# Side-chain replacements in a minibinder against a phage tail protein

The target is a phage tail protein.

Target sequence: MLHFDLDWQQLRGVATELEASEKQFKAALSRACNRTAATLRKMSGRGLKDELQLRTMAAMRKRLKSIRLRTRQQGVVLWYGLNDLPVSSFKGRAKQTSDGATFRDQKFDGAFVGRSTVKGKRTVFKRAGKARLPITEQLMPIKDKAEIFIEDEIFTQVEEIFWKHFERDIKARVKYFETSDRWA

Starting binder sequence: EFNFALLIFLLKEILEEFEEGGDDDDEDIEEDFEELIEEELNEMDPDPEEREEYRREMEEEAKEALRAWKRR

Here is the predicted structure of the unmutated complex.
Amino acid sequence: MLHFDLDWQQLRGVATELEASEKQFKAALSRACNRTAATLRKMSGRGLKDELQLRTMAAMRKRLKSIRLRTRQQGVVLWYGLNDLPVSSFKGRAKQTSDGATFRDQKFDGAFVGRSTVKGKRTVFKRAGKARLPITEQLMPIKDKAEIFIEDEIFTQVEEIFWKHFERDIKARVKYFETSDRWA
Amino acid sequence: EFNFALLIFLLKEILEEFEEGGDDDDEDIEEDFEELIEEELNEMDPDPEEREEYRREMEEEAKEALRAWKRR
């Protein structure tokens, strides 16, 4: 969870100069949070695909949808939930060993190399018990690397991105719409 | 309708953002469009029948915005 402060007086000042209603101001803040989160998901996907050496964005896309931005008393909080990814998501080949399998620097005791039934990709499986089934695909942790990348490369841009979205939205709301919600 | 003017503006803003970002594919653009449409529908909070009617209209606008953007 990451936090940055907002200049609430400056945000309010922009809204006041545009003669925006309180409803328009609150809607613009909400939209700015949502648009900023979408922008961060896109930036993070591009950057983390390379940083983690992923084959495709498919599995990462689901992780990235957990990104949330919302206002708090004195700023904005960024929420990041990055669950582990299946070995098949990563570039490179798993290696069979006598007591398990390895992928990069990760060891999987009692595991074996196989192919995913969905995509046919080489990956690592482990049996739940002594029976042939069920088997589960083993996972690679991504949280520590992802958090460092986000803090260093992404979060440093969040305030600028938020301001850009807020200004664009509040200006457009005042230009194109009534002060009240259509459904209120 | 006046509501669609803001929607069209925001759809174009999304497209501009992808242009600045480089070689993204249509699927990524369509995901952002879907998110925007859901956000607008949630803000409007129409009854379920009206919600699906508005969704269809918004999706048509999004398709046209993407087509127009590709023609340029």

Nothing here is measured at the bench: all structures and effects on binding are a model's predictions.

## 1. p.Leu6Lys and p.Glu43Arg

In the starting design, the first reference, binder Leu6 (helix 1) rests against target Ala172, Arg173 and Tyr176, while binder Glu43 (helix 2) forms salt bridges with target Arg31 and Arg173. By the model, the mutant is less likely to bind. It cannot be placed reliably, perhaps because both replacements bring positive charge toward arginines.

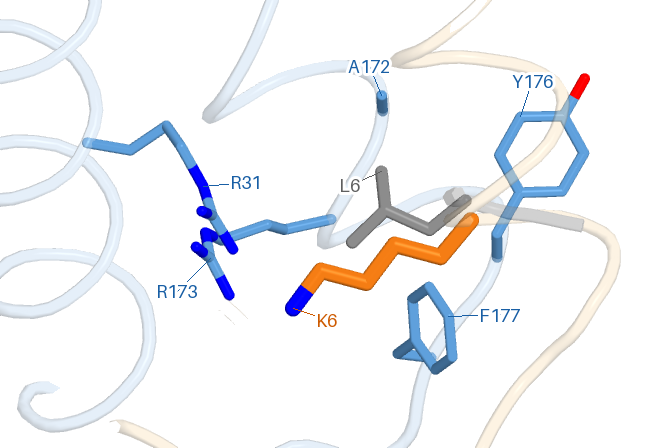
Overlay of p.Leu6Lys on the reference pose near target Ala172, Arg173 and Tyr176, with the old side chain gray, the new one orange and target residues blue. Dashes in these pictures mark polar contacts in a single prediction; some don't hold up in repeat predictions, and the text doesn't count them.

## 2. p.Phe2Trp and p.Ile14Leu

Binder Phe2, in a loop, has no lasting target contact; Ile14 in helix 1 lies against target Arg35. The model rates this mutant less likely to bind and finds no dependable pose. Leucine's different branching may fit Arg35 poorly, although tryptophan could also be responsible.

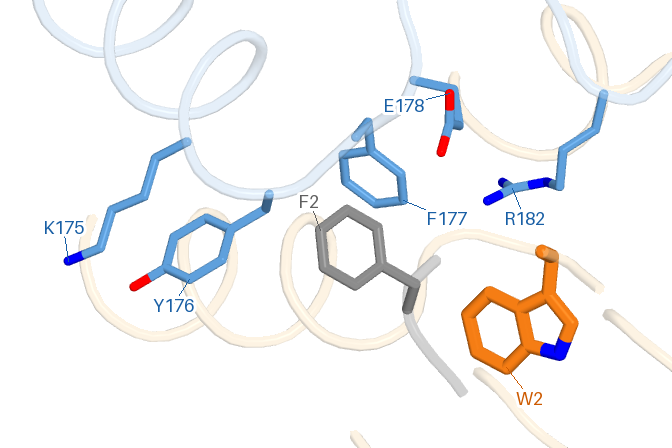
Overlay of p.Phe2Trp on the reference pose near target Tyr176, Phe177 and Arg182.

## 3. p.Asp24Arg, p.Glu39Arg and p.Glu40Lys

Binder loop residue Asp24 grazes target Lys42 and Arg46. In helix 2, Glu39 and Glu40 form salt bridges with target Arg31, and Glu39 also meets target Asn34. Predicted binding becomes less likely, and the placement is uncertain. Reversing these charges plausibly turns attraction to a basic surface into repulsion.

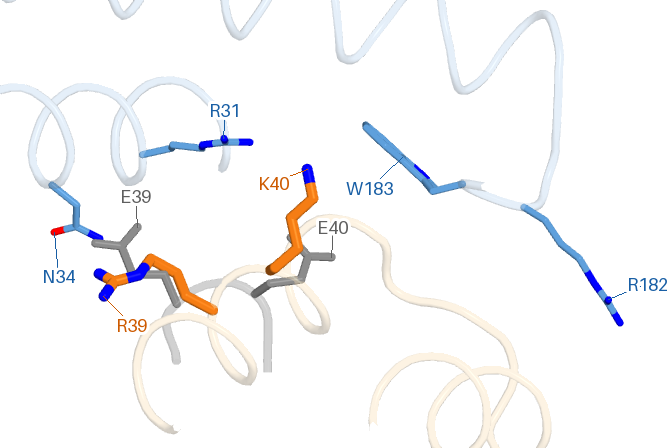
Replacements p.Glu39Arg and p.Glu40Lys with target Arg31 and Asn34.

## 4. p.Asn3Leu and p.Glu31Tyr

Binder loop residue Asn3 brushes target Phe177, while Glu31 in helix 2 has no regular partner. This pair leaves the design less likely to bind, by the model. No clear pose emerges, and the sparse original contacts do not explain the loss.

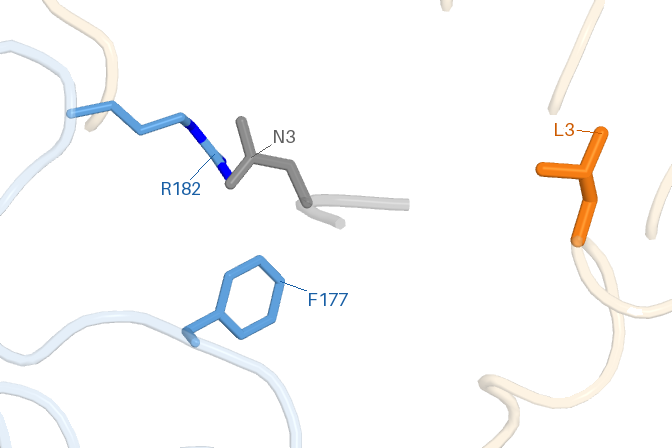
Overlay of p.Asn3Leu on the reference pose near target Phe177 and Arg182.

## 5. p.Glu17Gln, p.Glu31Met and p.Leu36His

Binder Glu17 (helix 1) forms a salt bridge with target Arg35 and a hydrogen bond with target Thr39. In helix 2, Leu36 leans on target Arg31 and Glu31 lacks a stable contact. The mutant is computed to be less likely to bind, with no settled pose. Neutralizing Glu17 or making position 36 polar could each account for this.

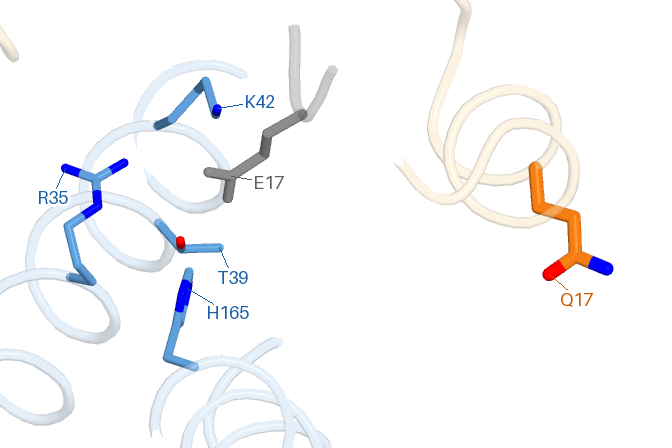
Overlay of p.Glu17Gln on the reference pose near target Arg35 and Thr39.

## 6. p.Phe2Lys and p.Ile14Phe

Binder Phe2 has no consistent partner, whereas Ile14 contacts target Arg35. Binding is less likely according to the model, which cannot position the mutant confidently. Together with mutant 2, this suggests that isoleucine's shape suits the site, though both mutants also alter position 2.

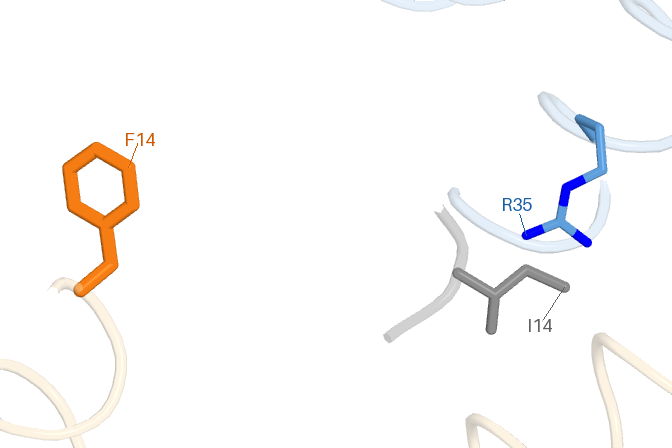
Overlay of p.Ile14Phe on the reference pose near target Arg35.

## 7. p.Leu6Ile and p.Glu27Asp

Binder Leu6 sits against target Ala172, Arg173 and Tyr176; Glu27 in helix 2 only skims target Arg61. The prediction is a design less likely to bind. Its pose is unresolved. Both replacements preserve charge, so shape may matter, possibly because isoleucine branches closer to the backbone than leucine.

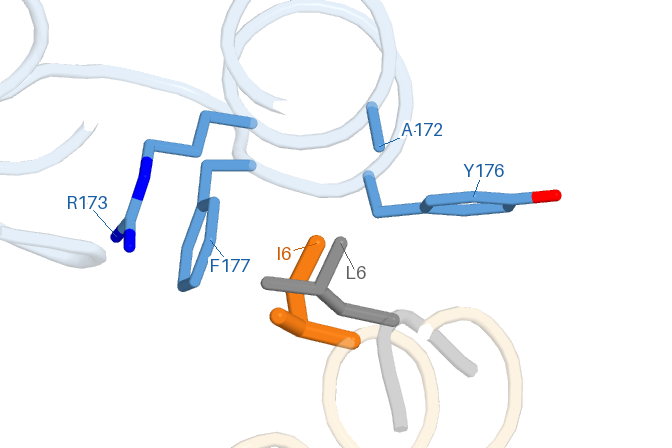
Replacement p.Leu6Ile with target Ala172, Arg173 and Tyr176.

## 8. p.Asn3Met, p.Phe9Leu and p.Glu43Tyr

Binder Asn3 grazes target Phe177, Phe9 (helix 1) covers target Ala172 and Tyr176, and Glu43 pairs with target Arg31 and Arg173. By the model, the mutant is about as likely to bind, and the reference stays. Met3 has no lasting contact and Leu9 scarcely reaches its partners, but Tyr43 meets target Lys23, Ala27 and Phe177, with a backbone hydrogen bond to Lys23. Gains and losses may cancel.

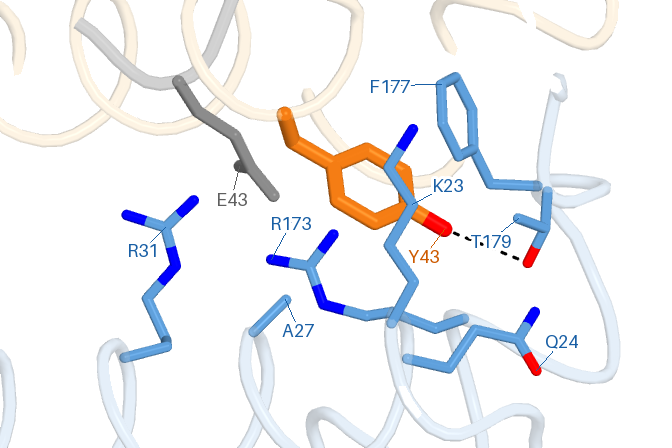
Replacement p.Glu43Tyr with target Lys23, Ala27 and Phe177.

## 9. p.Phe2Ile and p.Glu43Asp

Binder Phe2 lacks a steady partner, while Glu43 bridges target Arg31 and Arg173. The modelled likelihood of binding is essentially unchanged, so neither replacement is kept. The pose shifts, Ile2 stays unengaged, and Asp43 merely brushes target Lys23. The Glu43 salt bridges therefore appear dispensable.

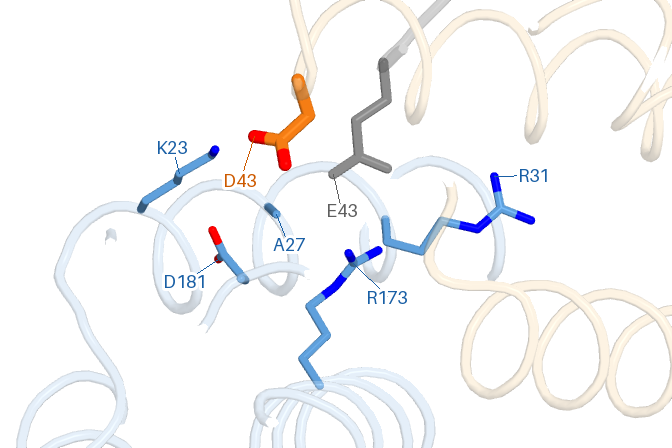
Replacement p.Glu43Asp with target Lys23, Arg31 and Arg173.

## 10. p.Phe4Met and p.Leu10Phe

In binder helix 1, Phe4 makes no stable contact and Leu10 only just reaches target Arg31 and Asp169. The model finds this mutant more likely to bind, and it becomes the reference. Phe10 presses against target Arg31, Asp169 and Arg173, Met4 grazes target Arg182, and binder Glu43 loses its bridge to Arg173. The larger ring probably fills spare space, although its effect is not isolated.

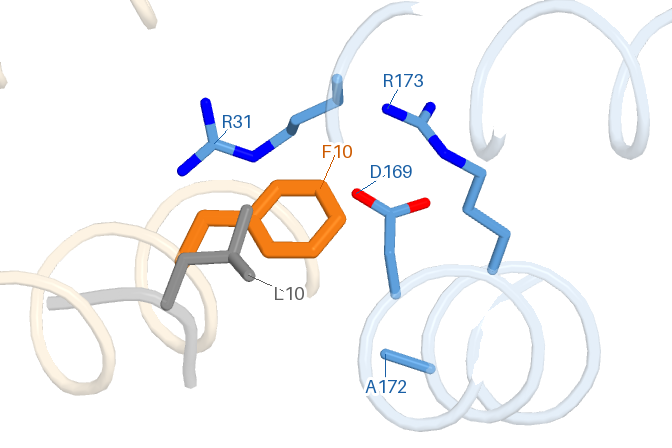
Replacement p.Leu10Phe with target Arg31, Asp169 and Arg173.

## 11. p.Leu6Lys and p.Phe9Tyr

Binder Leu6 contacts target Ala172, Arg173 and Tyr176; Phe9 now contacts target Arg168, Ala172 and Tyr176. The mutant is predicted to be less likely to bind. In a shifted pose, Tyr9 retains Ala172 and Tyr176, while Lys6 meets target Phe177 and approaches Arg173, suggesting charge repulsion. Binder Ala5 leaves Tyr176, and binder Glu17 loses its bonds to target Thr39 and Lys42.

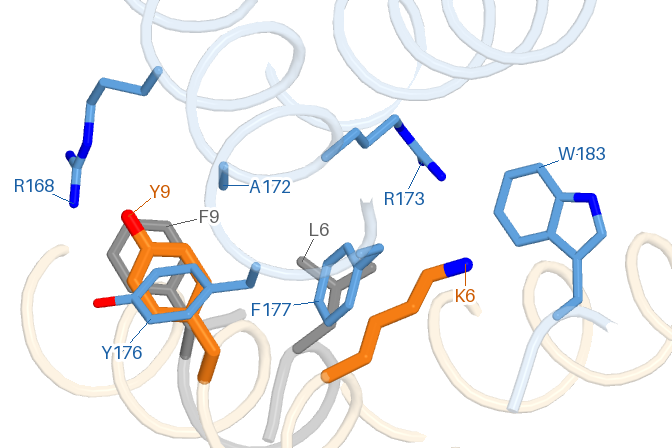
Replacements p.Leu6Lys and p.Phe9Tyr with target Ala172, Arg173, Tyr176 and Phe177.

## 12. p.Phe2Pro and p.Glu13Asp

Binder Phe2 has no regular contact; Glu13 in helix 1 lies along target Arg168 and forms a salt bridge with it. Binding becomes far less likely, by the model. With no reliable pose, this mutant alone cannot distinguish the effect of a shorter acid from that of proline's constrained backbone.

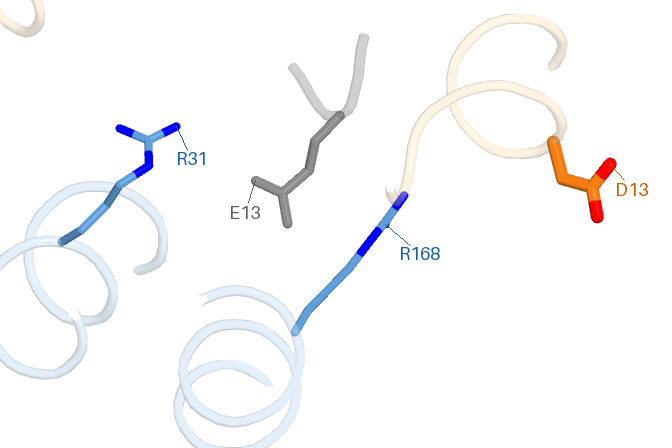
Overlay of p.Glu13Asp on the reference pose near target Arg31 and Arg168.

## 13. p.Phe2Ile and p.Glu13Asp

The same binder residues change: the unengaged Phe2, and Glu13, which pairs with target Arg168. This mutant is more likely to bind in the model and becomes the reference. Asp13 keeps the salt bridge without the packing, and Ile2 has no steady partner, so the contacts do not explain the gain. Mutant 12 differs only at position 2, which implicates proline in that loss, perhaps through backbone geometry just before helix 1.

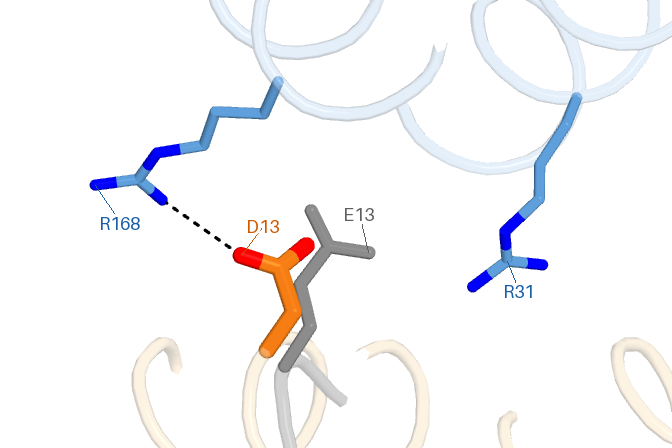
Replacement p.Glu13Asp with target Arg31 and Arg168.

## 14. p.Asp28Trp and p.Met44Glu

In binder helix 2, Asp28 forms a salt bridge with target Arg61, and Met44 has no persistent target contact. The model judges the mutant far less likely to bind and gives no trustworthy placement. Trading a charge pair for a bulky ring may be costly, or Glu44 may disturb the binder's own fold.

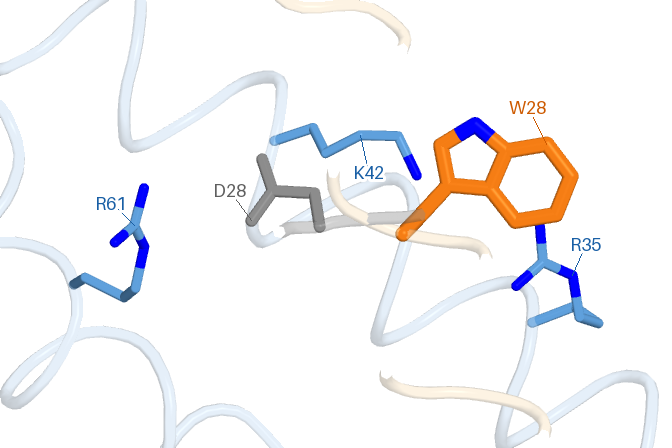
Overlay of p.Asp28Trp on the reference pose near target Arg35, Lys42 and Arg61.

## 15. p.Leu7Phe, p.Glu35Gln and p.Glu39His

Binder Leu7 (helix 1) lacks a stable contact. In helix 2, Glu35 touches target Asn34, while Glu39 hydrogen-bonds to it and pairs with target Arg31. Predicted binding is more likely, and all three replacements enter the reference. Phe7 remains unengaged and Gln35 keeps Asn34. His39 settles against target Ala27, Ser30 and Arg31 and hydrogen-bonds to Ser30, which may outweigh the lost salt bridge. Binder Glu16 also gains a bridge to target Arg168, and binder Glu43 reaches Ala27.

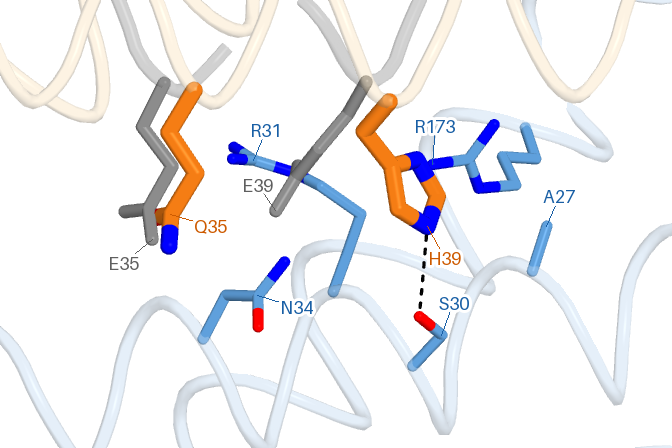
Replacements p.Glu39His and p.Glu35Gln with target Ala27, Ser30, Arg31 and Asn34.

## 16. p.His39Glu and p.Glu57Gln

Binder His39 engages target Ala27, Ser30 and Arg31; Glu57 in helix 3 has no steady contact. By the model, this mutant is less likely to bind. Glu39 recovers its bonds to target Arg31 and Asn34, and Gln57 stays unengaged. Binder Glu43 leaves Ala27 and takes over the bridge to target Arg173 from binder Glu40. This supports a preference for histidine's packing at position 39, although position 57 changes too.

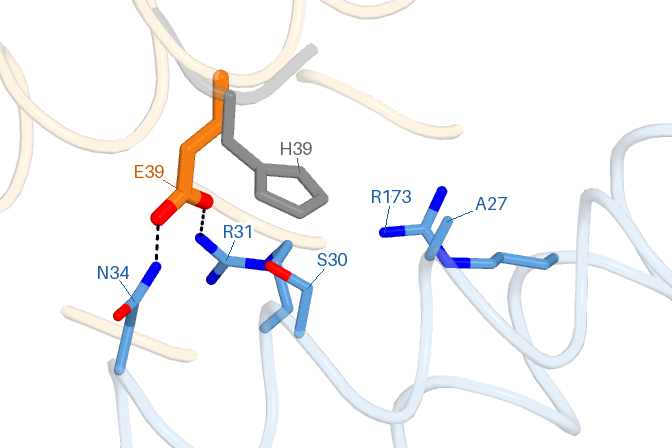
Replacement p.His39Glu with target Ala27, Ser30, Arg31 and Asn34.

## 17. p.Ala5Pro, p.Phe9His and p.Glu19Asp

In binder helix 1, Ala5 touches target Tyr176, and Phe9 touches both it and target Ala172; loop residue Glu19 has no regular partner. The computed chance of binding is about the same, and the reference stands. Pro5 and His9 preserve those contacts, Asp19 stays unengaged, and binder Glu17 loses a hydrogen bond to target His165. Proline is perhaps tolerated because it lies near the helix's start.

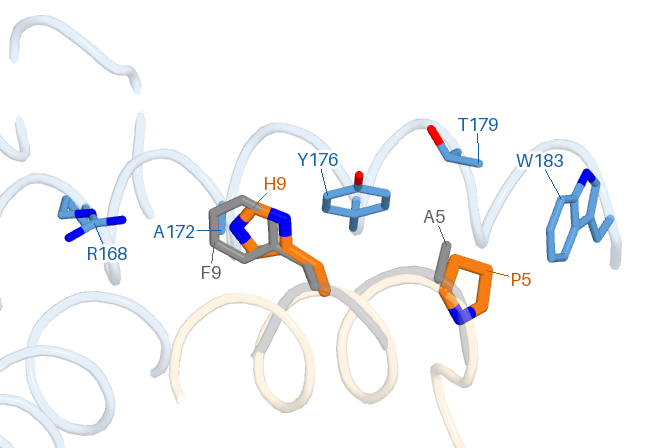
Replacements p.Phe9His and p.Ala5Pro with target Ala172 and Tyr176.

## 18. p.Phe9His and p.Asp24Val

Binder Phe9 rests on target Ala172 and Tyr176, while Asp24 now skims target Arg61. The model makes binding about equally likely, so the reference is retained. His9 keeps only Tyr176, Val24 has no stable contact, and binder Glu17 loses hydrogen bonds to target Thr39, Lys42 and His165. Those bonds may contribute little.

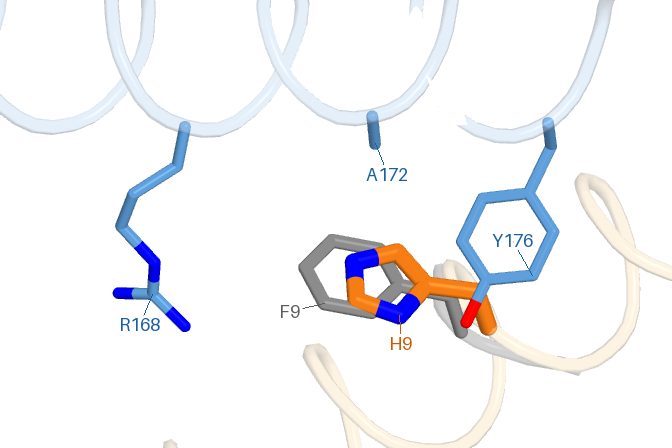
Replacement p.Phe9His with target Arg168, Ala172 and Tyr176.

## Final design and predicted preferences

The best design is mutant 15, which the model finds far more likely to bind than the start, with a confidently predicted interface. It carries p.Phe2Ile, p.Phe4Met, p.Leu7Phe, p.Leu10Phe, p.Glu13Asp, p.Glu35Gln and p.Glu39His.

Final sequence: EINMALFIFFLKDILEEFEEGGDDDDEDIEEDFEQLIEHELNEMDPDPEEREEYRREMEEEAKEALRAWKRR

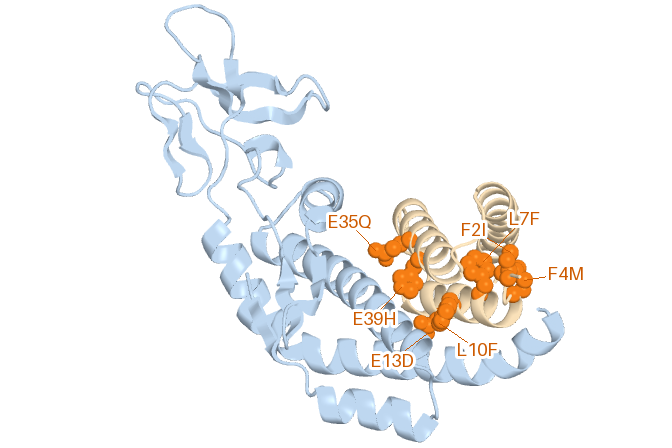
The final complex, with the target pale blue, the binder pale orange and side chains that differ from the start as orange spheres.

The predictions favor a hydrophobic face on binder helix 1, with Ala5, Leu6, Phe9 and Phe10 covering target Asp169, Ala172, Arg173 and Tyr176. Leucine appears preferred at position 6 and phenylalanine at 10, whereas position 9 tolerates leucine or histidine. Binder Ile14 and Leu36 lie against target Arg35 and Arg31, respectively.

They also favor acids opposite the target's arginines: binder Asp13 and Glu16 at Arg168, Glu17 and Asp32 at Arg35, and Glu40 at Arg173. Not every salt bridge seems necessary, since binder position 43 accepts tyrosine, and position 39 appears better served by histidine against target Ala27, Ser30 and Arg31.

The predictions argue against proline at binder position 2, positive charge facing the target's arginines, and removal of the acids at binder positions 17 and 28. Only the proline effect is isolated by a matched comparison; the rest is inferred from combined replacements.